# Editing a nanobody against HmoA

The starting design is a 112-residue nanobody that lies across a helical stretch and a neighboring strand of its target, the heme-degrading monooxygenase HmoA from Actinomycetes. All structures and outcomes here come from model predictions rather than experiments.

Target sequence: MTRPNAFRVTLRMQVHPGRGADFERAWYDGASVITGRPANLGQWLSASAEEPDIYYIVSDWTDEDSFRTYEQSEEHLEHRSKLHPYRLSGSMTTMHVRYAMTGAASLTAAGS

Starting nanobody: EVQLVESGGGLVQAGGSLRLSCVASGITLENEMLAWYRQPPGNERDWVATIFGSRTRYADSVKGRFTVSRDNAKNTLYLQMNSLEPEDTATYYCWDDKHLIWGQGTLVTVSS

The predicted pose of the binder on its target:
Amino acid sequence: MTRPNAFRVTLRMQVHPGRGADFERAWYDGASVITGRPANLGQWLSASAEEPDIYYIVSDWTDEDSFRTYEQSEEHLEHRSKLHPYRLSGSMTTMHVRYAMTGAASLTAAGS
Amino acid sequence: EVQLVESGGGLVQAGGSLRLSCVASGITLENEMLAWYRQPPGNERDWVATIFGSRTRYADSVKGRFTVSRDNAKNTLYLQMNSLEPEDTATYYCWDDKHLIWGQGTLVTVSS
Repeated sequence: MTRPNAFRVTLRMQVHPGRGADFERAWYDGASVITGRPANLGQWLSASAEEPDIYYIVSDWTDEDSFRTYEQSEEHLEHRSKLHPYRLSGSMTTMHVRYAMTGAASLTAAGS
Repeated sequence: EVQLVESGGGLVQAGGSLRLSCVASGITLENEMLAWYRQPPGNERDWVATIFGSRTRYADSVKGRFTVSRDNAKNTLYLQMNSLEPEDTATYYCWDDKHLIWGQGTLVTVSS
């Protein structure tokens, strides 16, 4: 669950036309390495609603140093290398979460 | 400031060989995940090879003909290309996965 002062990493990735399913599979197959880290608060893979063949990967961390340690790990590098066949380009934006609020839909889903 | 500069491209006959170089400044390549991509005229960039640590991965179309390597003393990434074919004609780019940056490219033209 995201919290105030979480460190958020957003990756925007352009994927080869027609290779989206392969990209999603490669990402999903390696994703548990990220969420298994004690400092990881969560991650999401999203297809852009506006731009064809664009994906966003968002991950939240308790702090920047923990993300940077993960970023350099063998497990992360191996996971990232498996995405290279499907990816044309990418960029990264990092940020600190200032406010975090739980919406009513999330509370209802968790209670159900 | 991080920069990647490719060189070594040129005109070569089919069956020939070339070695491309990618010199980095502003970062040390030793522990980076690095890749080569190529963009054939009129087409999208395609992944060619990745190196990280002692591991390498290759696109099926180049496996056995191309070798990626790194010289840490010279802070340089290499792509040795053997048995070149006209289909290998492209602008070749090096890529640093951590910083999400491209070099400016070097043109390889393979004539029949």

Numbering runs sequentially along each chain, without an antibody scheme. The binder's CDR1 and CDR2 face the target's helical stretch from Leu77 to His84, while CDR3 reaches Arg80, His84, Arg87 and the strand from Gly90 to Met92. Framework residues Tyr37, Arg45 and Trp47 also touch the target. Each trial edits the best design so far, called the incumbent.

## Trial 1

Problem: What does D97Y do in CDR3?

Solution: The predicted effect is strongly negative. The binder's Asp97 forms a salt bridge with target Arg80 and hydrogen-bonds to Arg80 and His84. The tyrosine variant cannot be placed reliably, probably because a large neutral ring is a poor substitute for a compact carboxylate. Asp97 stays.

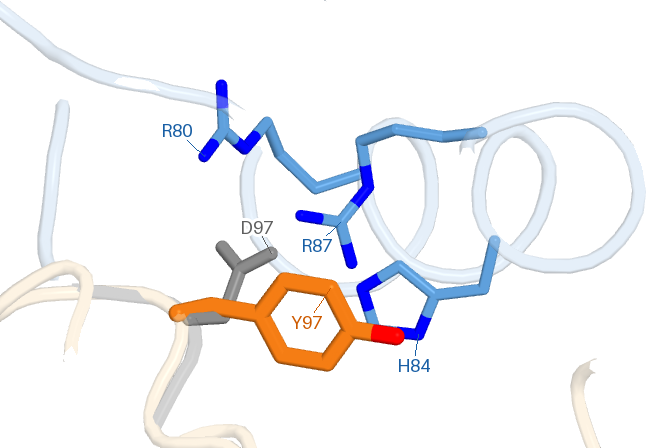
D97Y overlaid on the earlier pose near target Arg80, His84 and Arg87, with the old side chain gray, the new one orange and target residues blue. Throughout, dashed lines are the polar contacts of just the one model drawn; a bond that most other predictions lack is treated as absent in the text.

## Trial 2

Problem: How does R55L fare in CDR2?

Solution: It is predicted to be very harmful. The binder's Arg55 pairs with target Glu78, and with leucine no dependable binding mode emerges. The missing positive charge is the likely cause, and the edit is dropped.

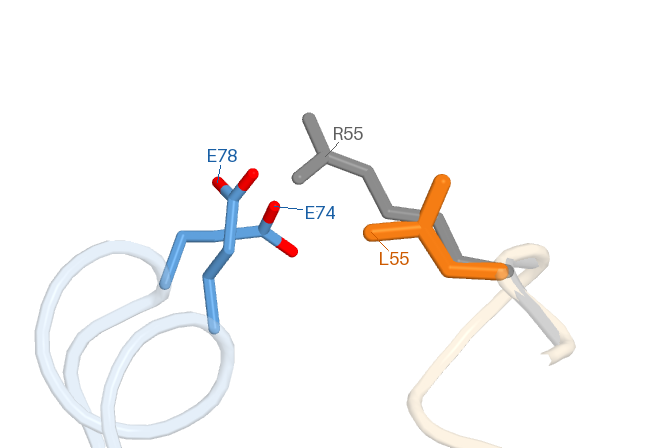
R55L overlaid on the earlier pose beside target Glu74 and Glu78.

## Trial 3

Problem: What follows from F52E in CDR2?

Solution: It is computed to be highly unfavorable. The binder's Phe52 rests against target Leu77, Glu78 and Ser81, whereas the variant's placement is uncertain. Glutamate plausibly both gives up nonpolar packing and repels Glu78. Phe52 stays.

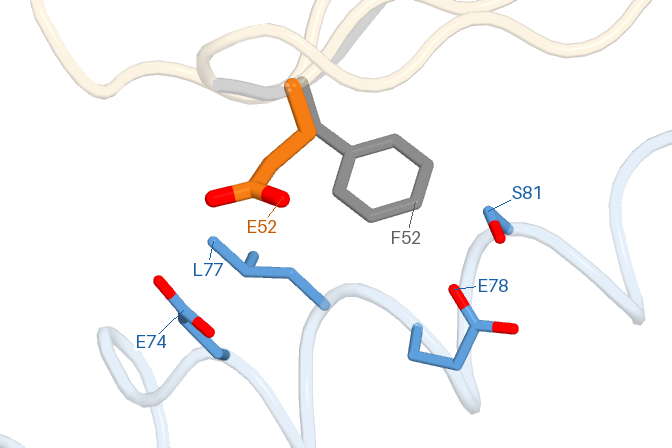
F52E with target Glu74, Leu77, Glu78 and Ser81.

## Trial 4

Problem: What is the effect of K98L in CDR3?

Solution: It is expected to help. The binder's Lys98 only grazes target Glu71 and Gln72, and leucine also brushes His76 and Leu77. Elsewhere, binder Arg57 gains a salt bridge to Glu78. A nonpolar neighbor may suit Leu77, although such light contacts explain little. This variant becomes the incumbent.

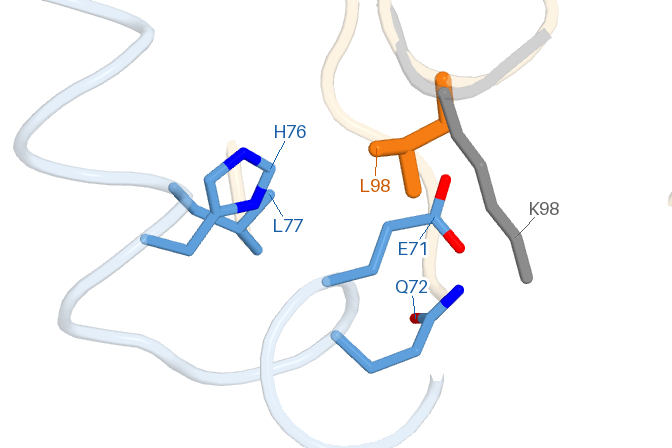
K98L with target Glu71, Gln72, His76 and Leu77.

## Trial 5

Problem: How do L98K and L100A fare together in CDR3?

Solution: The pair is predicted to destabilize the complex. The restored lysine finds no lasting partner. The binder's Leu100 lies along target Gly90, Ser91 and Met92, but alanine only skims Gly90. Binder Tyr37, Arg57 and Asp97 each lose a polar interaction too. Either edit may contribute, and neither is kept.

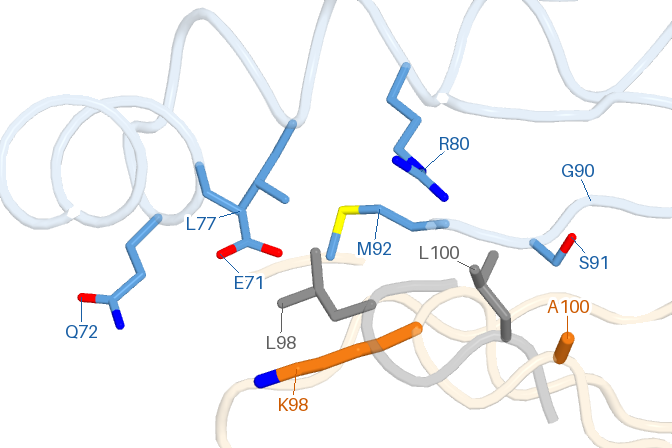
L98K and L100A with target Glu71, Gln72, Leu77, Arg80 and Gly90 to Met92.

## Trial 6

Problem: What does F52S do in CDR2?

Solution: It is expected to hurt. Where the binder's ring covers target Leu77, Glu78 and Ser81, serine scarcely reaches Leu77, and binder Arg57 slips off Ser81. Serine seems too small to cover this helical surface, so the incumbent stands.

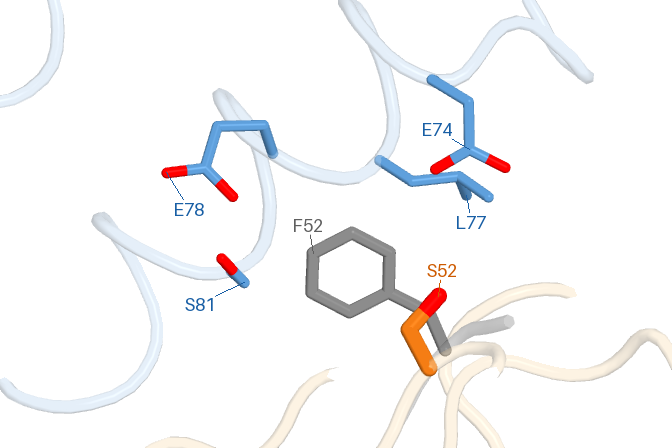
F52S with target Glu74, Leu77, Glu78 and Ser81.

## Trial 7

Problem: How does D97Y fare with Leu98 beside it?

Solution: The predicted effect is again strongly negative. In this incumbent, binder Asp97 pairs with both target Arg80 and Arg87 and hydrogen-bonds to His84. Tyrosine again leaves the pose unresolved, strengthening the inference that this basic patch needs an acid. Asp97 stays.

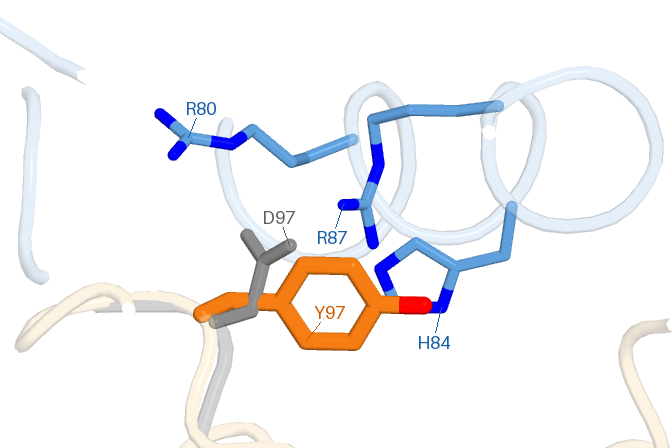
D97Y overlaid on the earlier pose near target Arg80, His84 and Arg87.

## Trial 8

Problem: What follows from R57G in CDR2?

Solution: It is predicted to destabilize the complex severely. The binder's Arg57 bridges to target Glu78 and leans on Ser81 and Lys82. The glycine variant has no trustworthy pose, perhaps because it lacks that charge and reach and loosens the backbone. The edit is dropped.

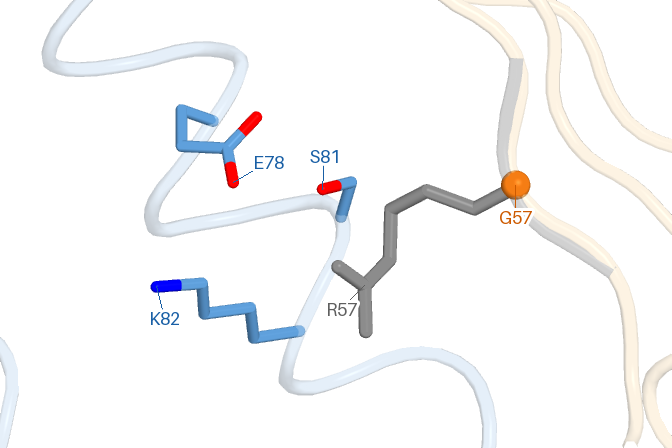
R57G overlaid on the earlier pose near target Glu78, Ser81 and Lys82.

## Trial 9

Problem: What do T50Q in CDR2 and L100Y in CDR3 do together?

Solution: They are computed to be very unfavorable. The binder's Thr50 touches and hydrogen-bonds to target His84, while Leu100 covers Gly90 to Met92. With both enlarged, the model cannot settle on an arrangement. Crowding is possible at either site, but blame cannot be assigned. Both edits are discarded.

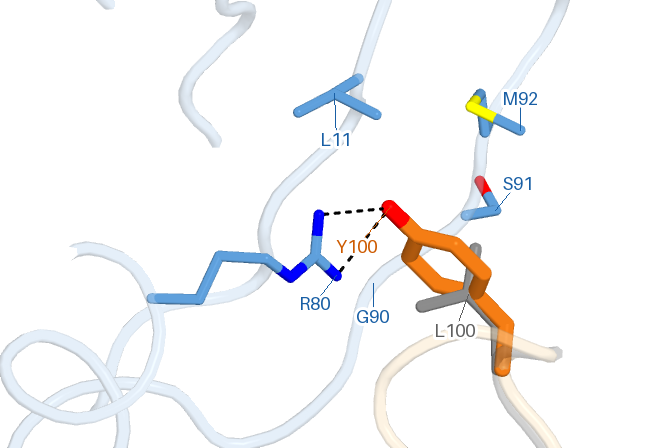
L100Y with target Leu11, Arg80, Gly90, Ser91 and Met92.

## Trial 10

Problem: What do R55K in CDR2 and L100F in CDR3 do together?

Solution: The predicted effect is positive. The binder's Lys55 preserves the salt bridge to target Glu78, though Arg57 loses its own. Phe100 retains leucine's contacts with Gly90 to Met92 and also reaches target Leu11. Broader nonpolar packing is a plausible reason, but the edits are not tested separately. Both enter the incumbent.

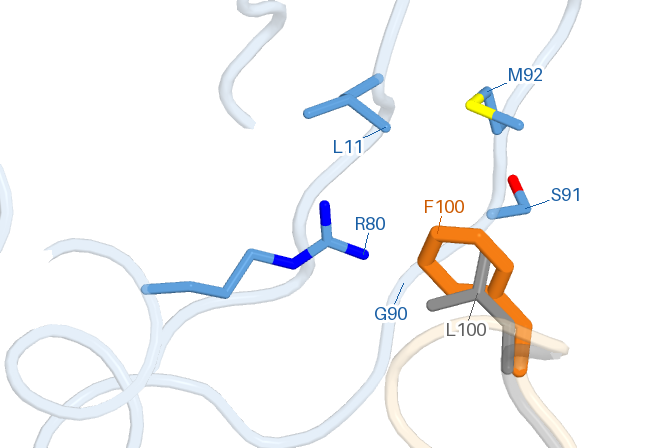
L100F with target Leu11, Arg80, Gly90, Ser91 and Met92.

## Trial 11

Problem: How does F100V fare in CDR3?

Solution: It is expected to hurt badly. Valine meets target Ser89 and Gly90 but abandons Leu11, Ser91 and Met92. Binder Trp95 gains contact with His84, yet Tyr37 loses its hydrogen bond to Arg87 and Asp97 its backbone bond to Arg80. Valine appears too short to span the strand surface. Phe100 stays.

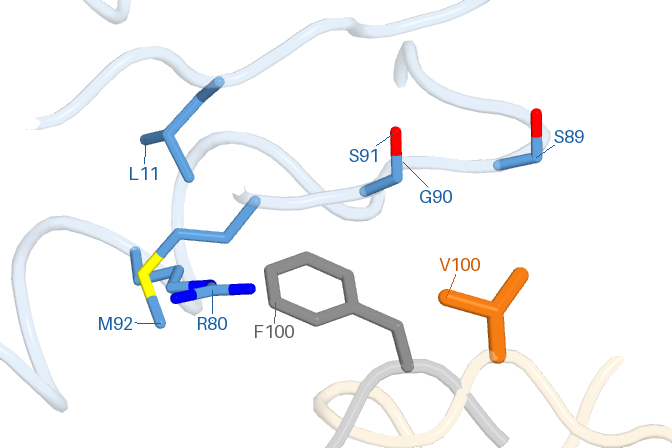
F100V with target Leu11, Arg80 and Ser89 to Met92.

## Trial 12

Problem: What follows from M33H in CDR1 with F100Q in CDR3?

Solution: The combination is predicted to be very harmful. The binder's Met33 nestles among target Leu77, Arg80, Ser81 and His84, and Phe100 covers Leu11 and Gly90 to Met92. The variant yields no credible pose. Added polarity could disturb either patch, and neither edit is kept.

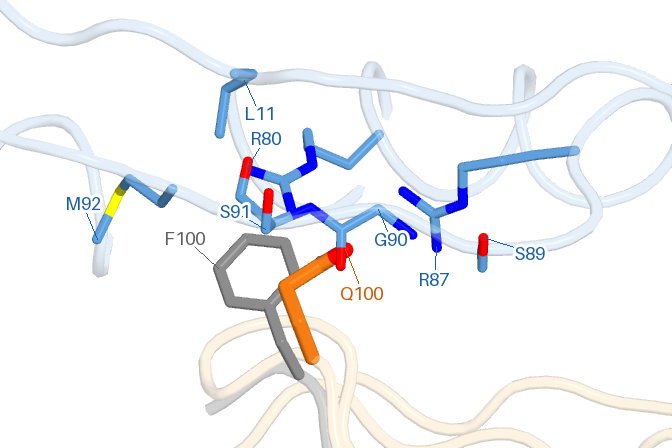
F100Q with target Leu11, Arg80, Arg87 and Ser89 to Met92.

## Trial 13

Problem: What do F52I and R57E do together in CDR2?

Solution: They are computed to be strongly unfavorable. The binder's Ile52 holds target Leu77 and Ser81 but misses Glu78. Glu57 gives up arginine's contacts with Ser81 and Lys82 and puts negative charge near Glu78. Repulsion and reduced packing may both matter. The incumbent stands.

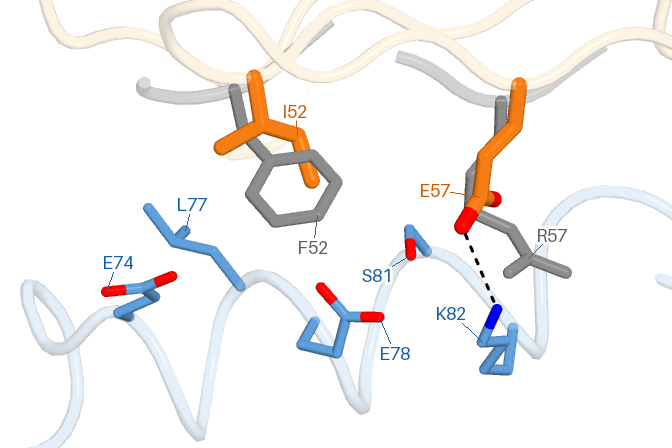
F52I and R57E with target Glu74, Leu77, Glu78, Ser81 and Lys82.

## Trial 14

Problem: How do M33V in CDR1 and F100L in CDR3 fare together?

Solution: The predicted effect is negative. Of methionine's target partners, binder Val33 keeps only Leu77, and Leu100 no longer reaches Leu11. Binder Thr50 gains contact with Ser81, apparently too little to offset the smaller side chains. Their separate costs are unknown, and both edits are dropped.

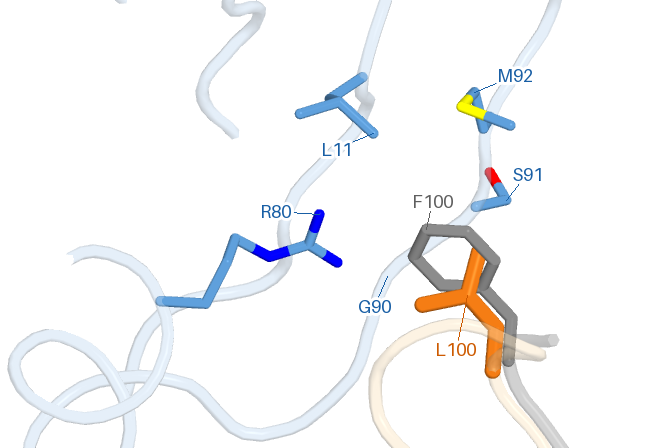
F100L with target Leu11, Arg80, Gly90, Ser91 and Met92.

## Trial 15

Problem: What is the effect of M33D in CDR1?

Solution: It is predicted to be harmful. Aspartate touches target Leu77 but loses Arg80, Ser81 and His84, and forms no salt bridge with Arg80. This site seems to reward nonpolar reach more than complementary charge. The edit is discarded.

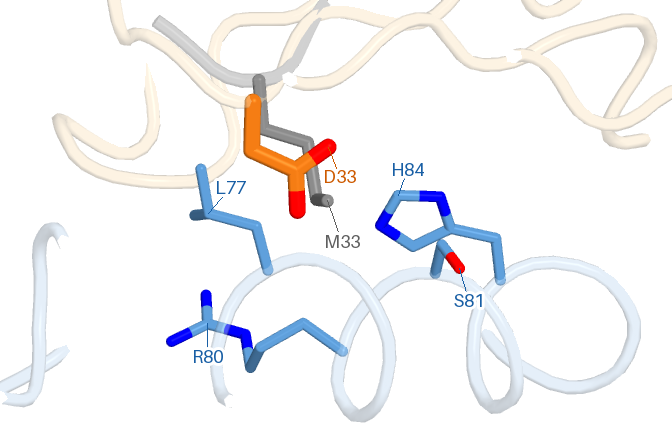
M33D with target Leu77, Arg80, Ser81 and His84.

## Trial 16

Problem: What is the effect of M33L in CDR1?

Solution: It is predicted to stabilize the complex. Leucine keeps methionine's contacts with target Leu77, Arg80 and His84, losing only Ser81. The contacts alone do not explain the gain, though a less flexible nonpolar side chain may cost less to hold in place. This variant becomes the incumbent.

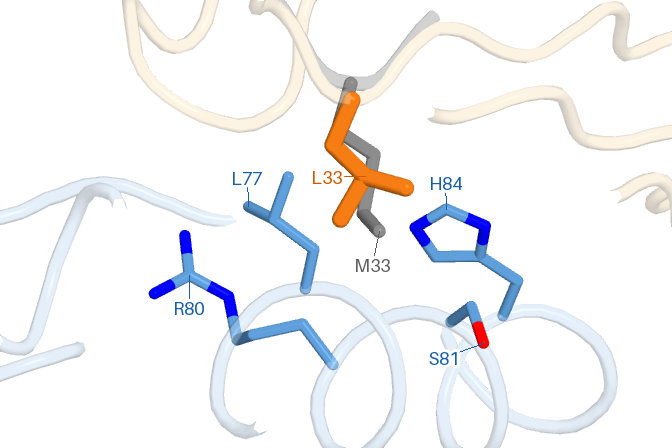
M33L with target Leu77, Arg80, Ser81 and His84.

## The final design

The best design carries M33L, R55K, K98L and L100F. It is predicted to be far better than the start, and its interface is modelled with confidence.

Final nanobody: EVQLVESGGGLVQAGGSLRLSCVASGITLENELLAWYRQPPGNERDWVATIFGSKTRYADSVKGRFTVSRDNAKNTLYLQMNSLEPEDTATYYCWDDLHFIWGQGTLVTVSS

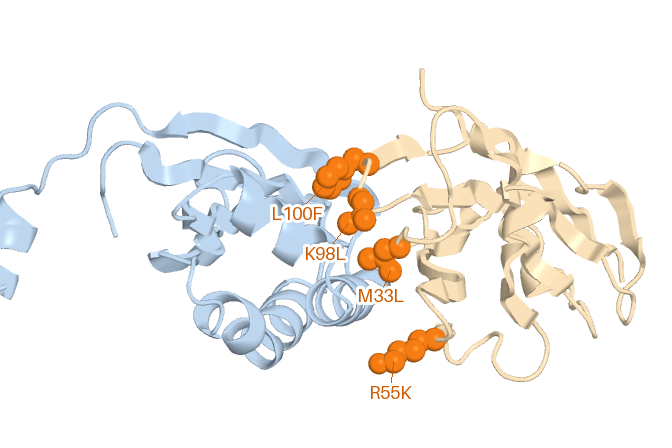
The whole final complex, with the target pale blue, the binder pale orange and side chains that differ from the start as orange spheres.

## What this target wants

The predictions favor charges matched to the target's patches. Binder Asp97 engages target Arg80, His84 and Arg87. In the final model, binder Lys55 pairs with target Glu74 and Glu78, and Arg57 again pairs with Glu78.

They also favor nonpolar side chains with enough reach: binder Leu33, Phe52 and Leu98 around target Leu77, and Phe100 across Leu11 and Gly90 to Met92. Binder Tyr37, Trp47, Thr50 and Trp95 support the region from His84 to Arg87, though none is tested alone.

The predictions argue against tyrosine at binder position 97, removing the positive side chain at 55 or 57, placing acids at 33 or 52, and shrinking Phe52 or Phe100 to a small residue.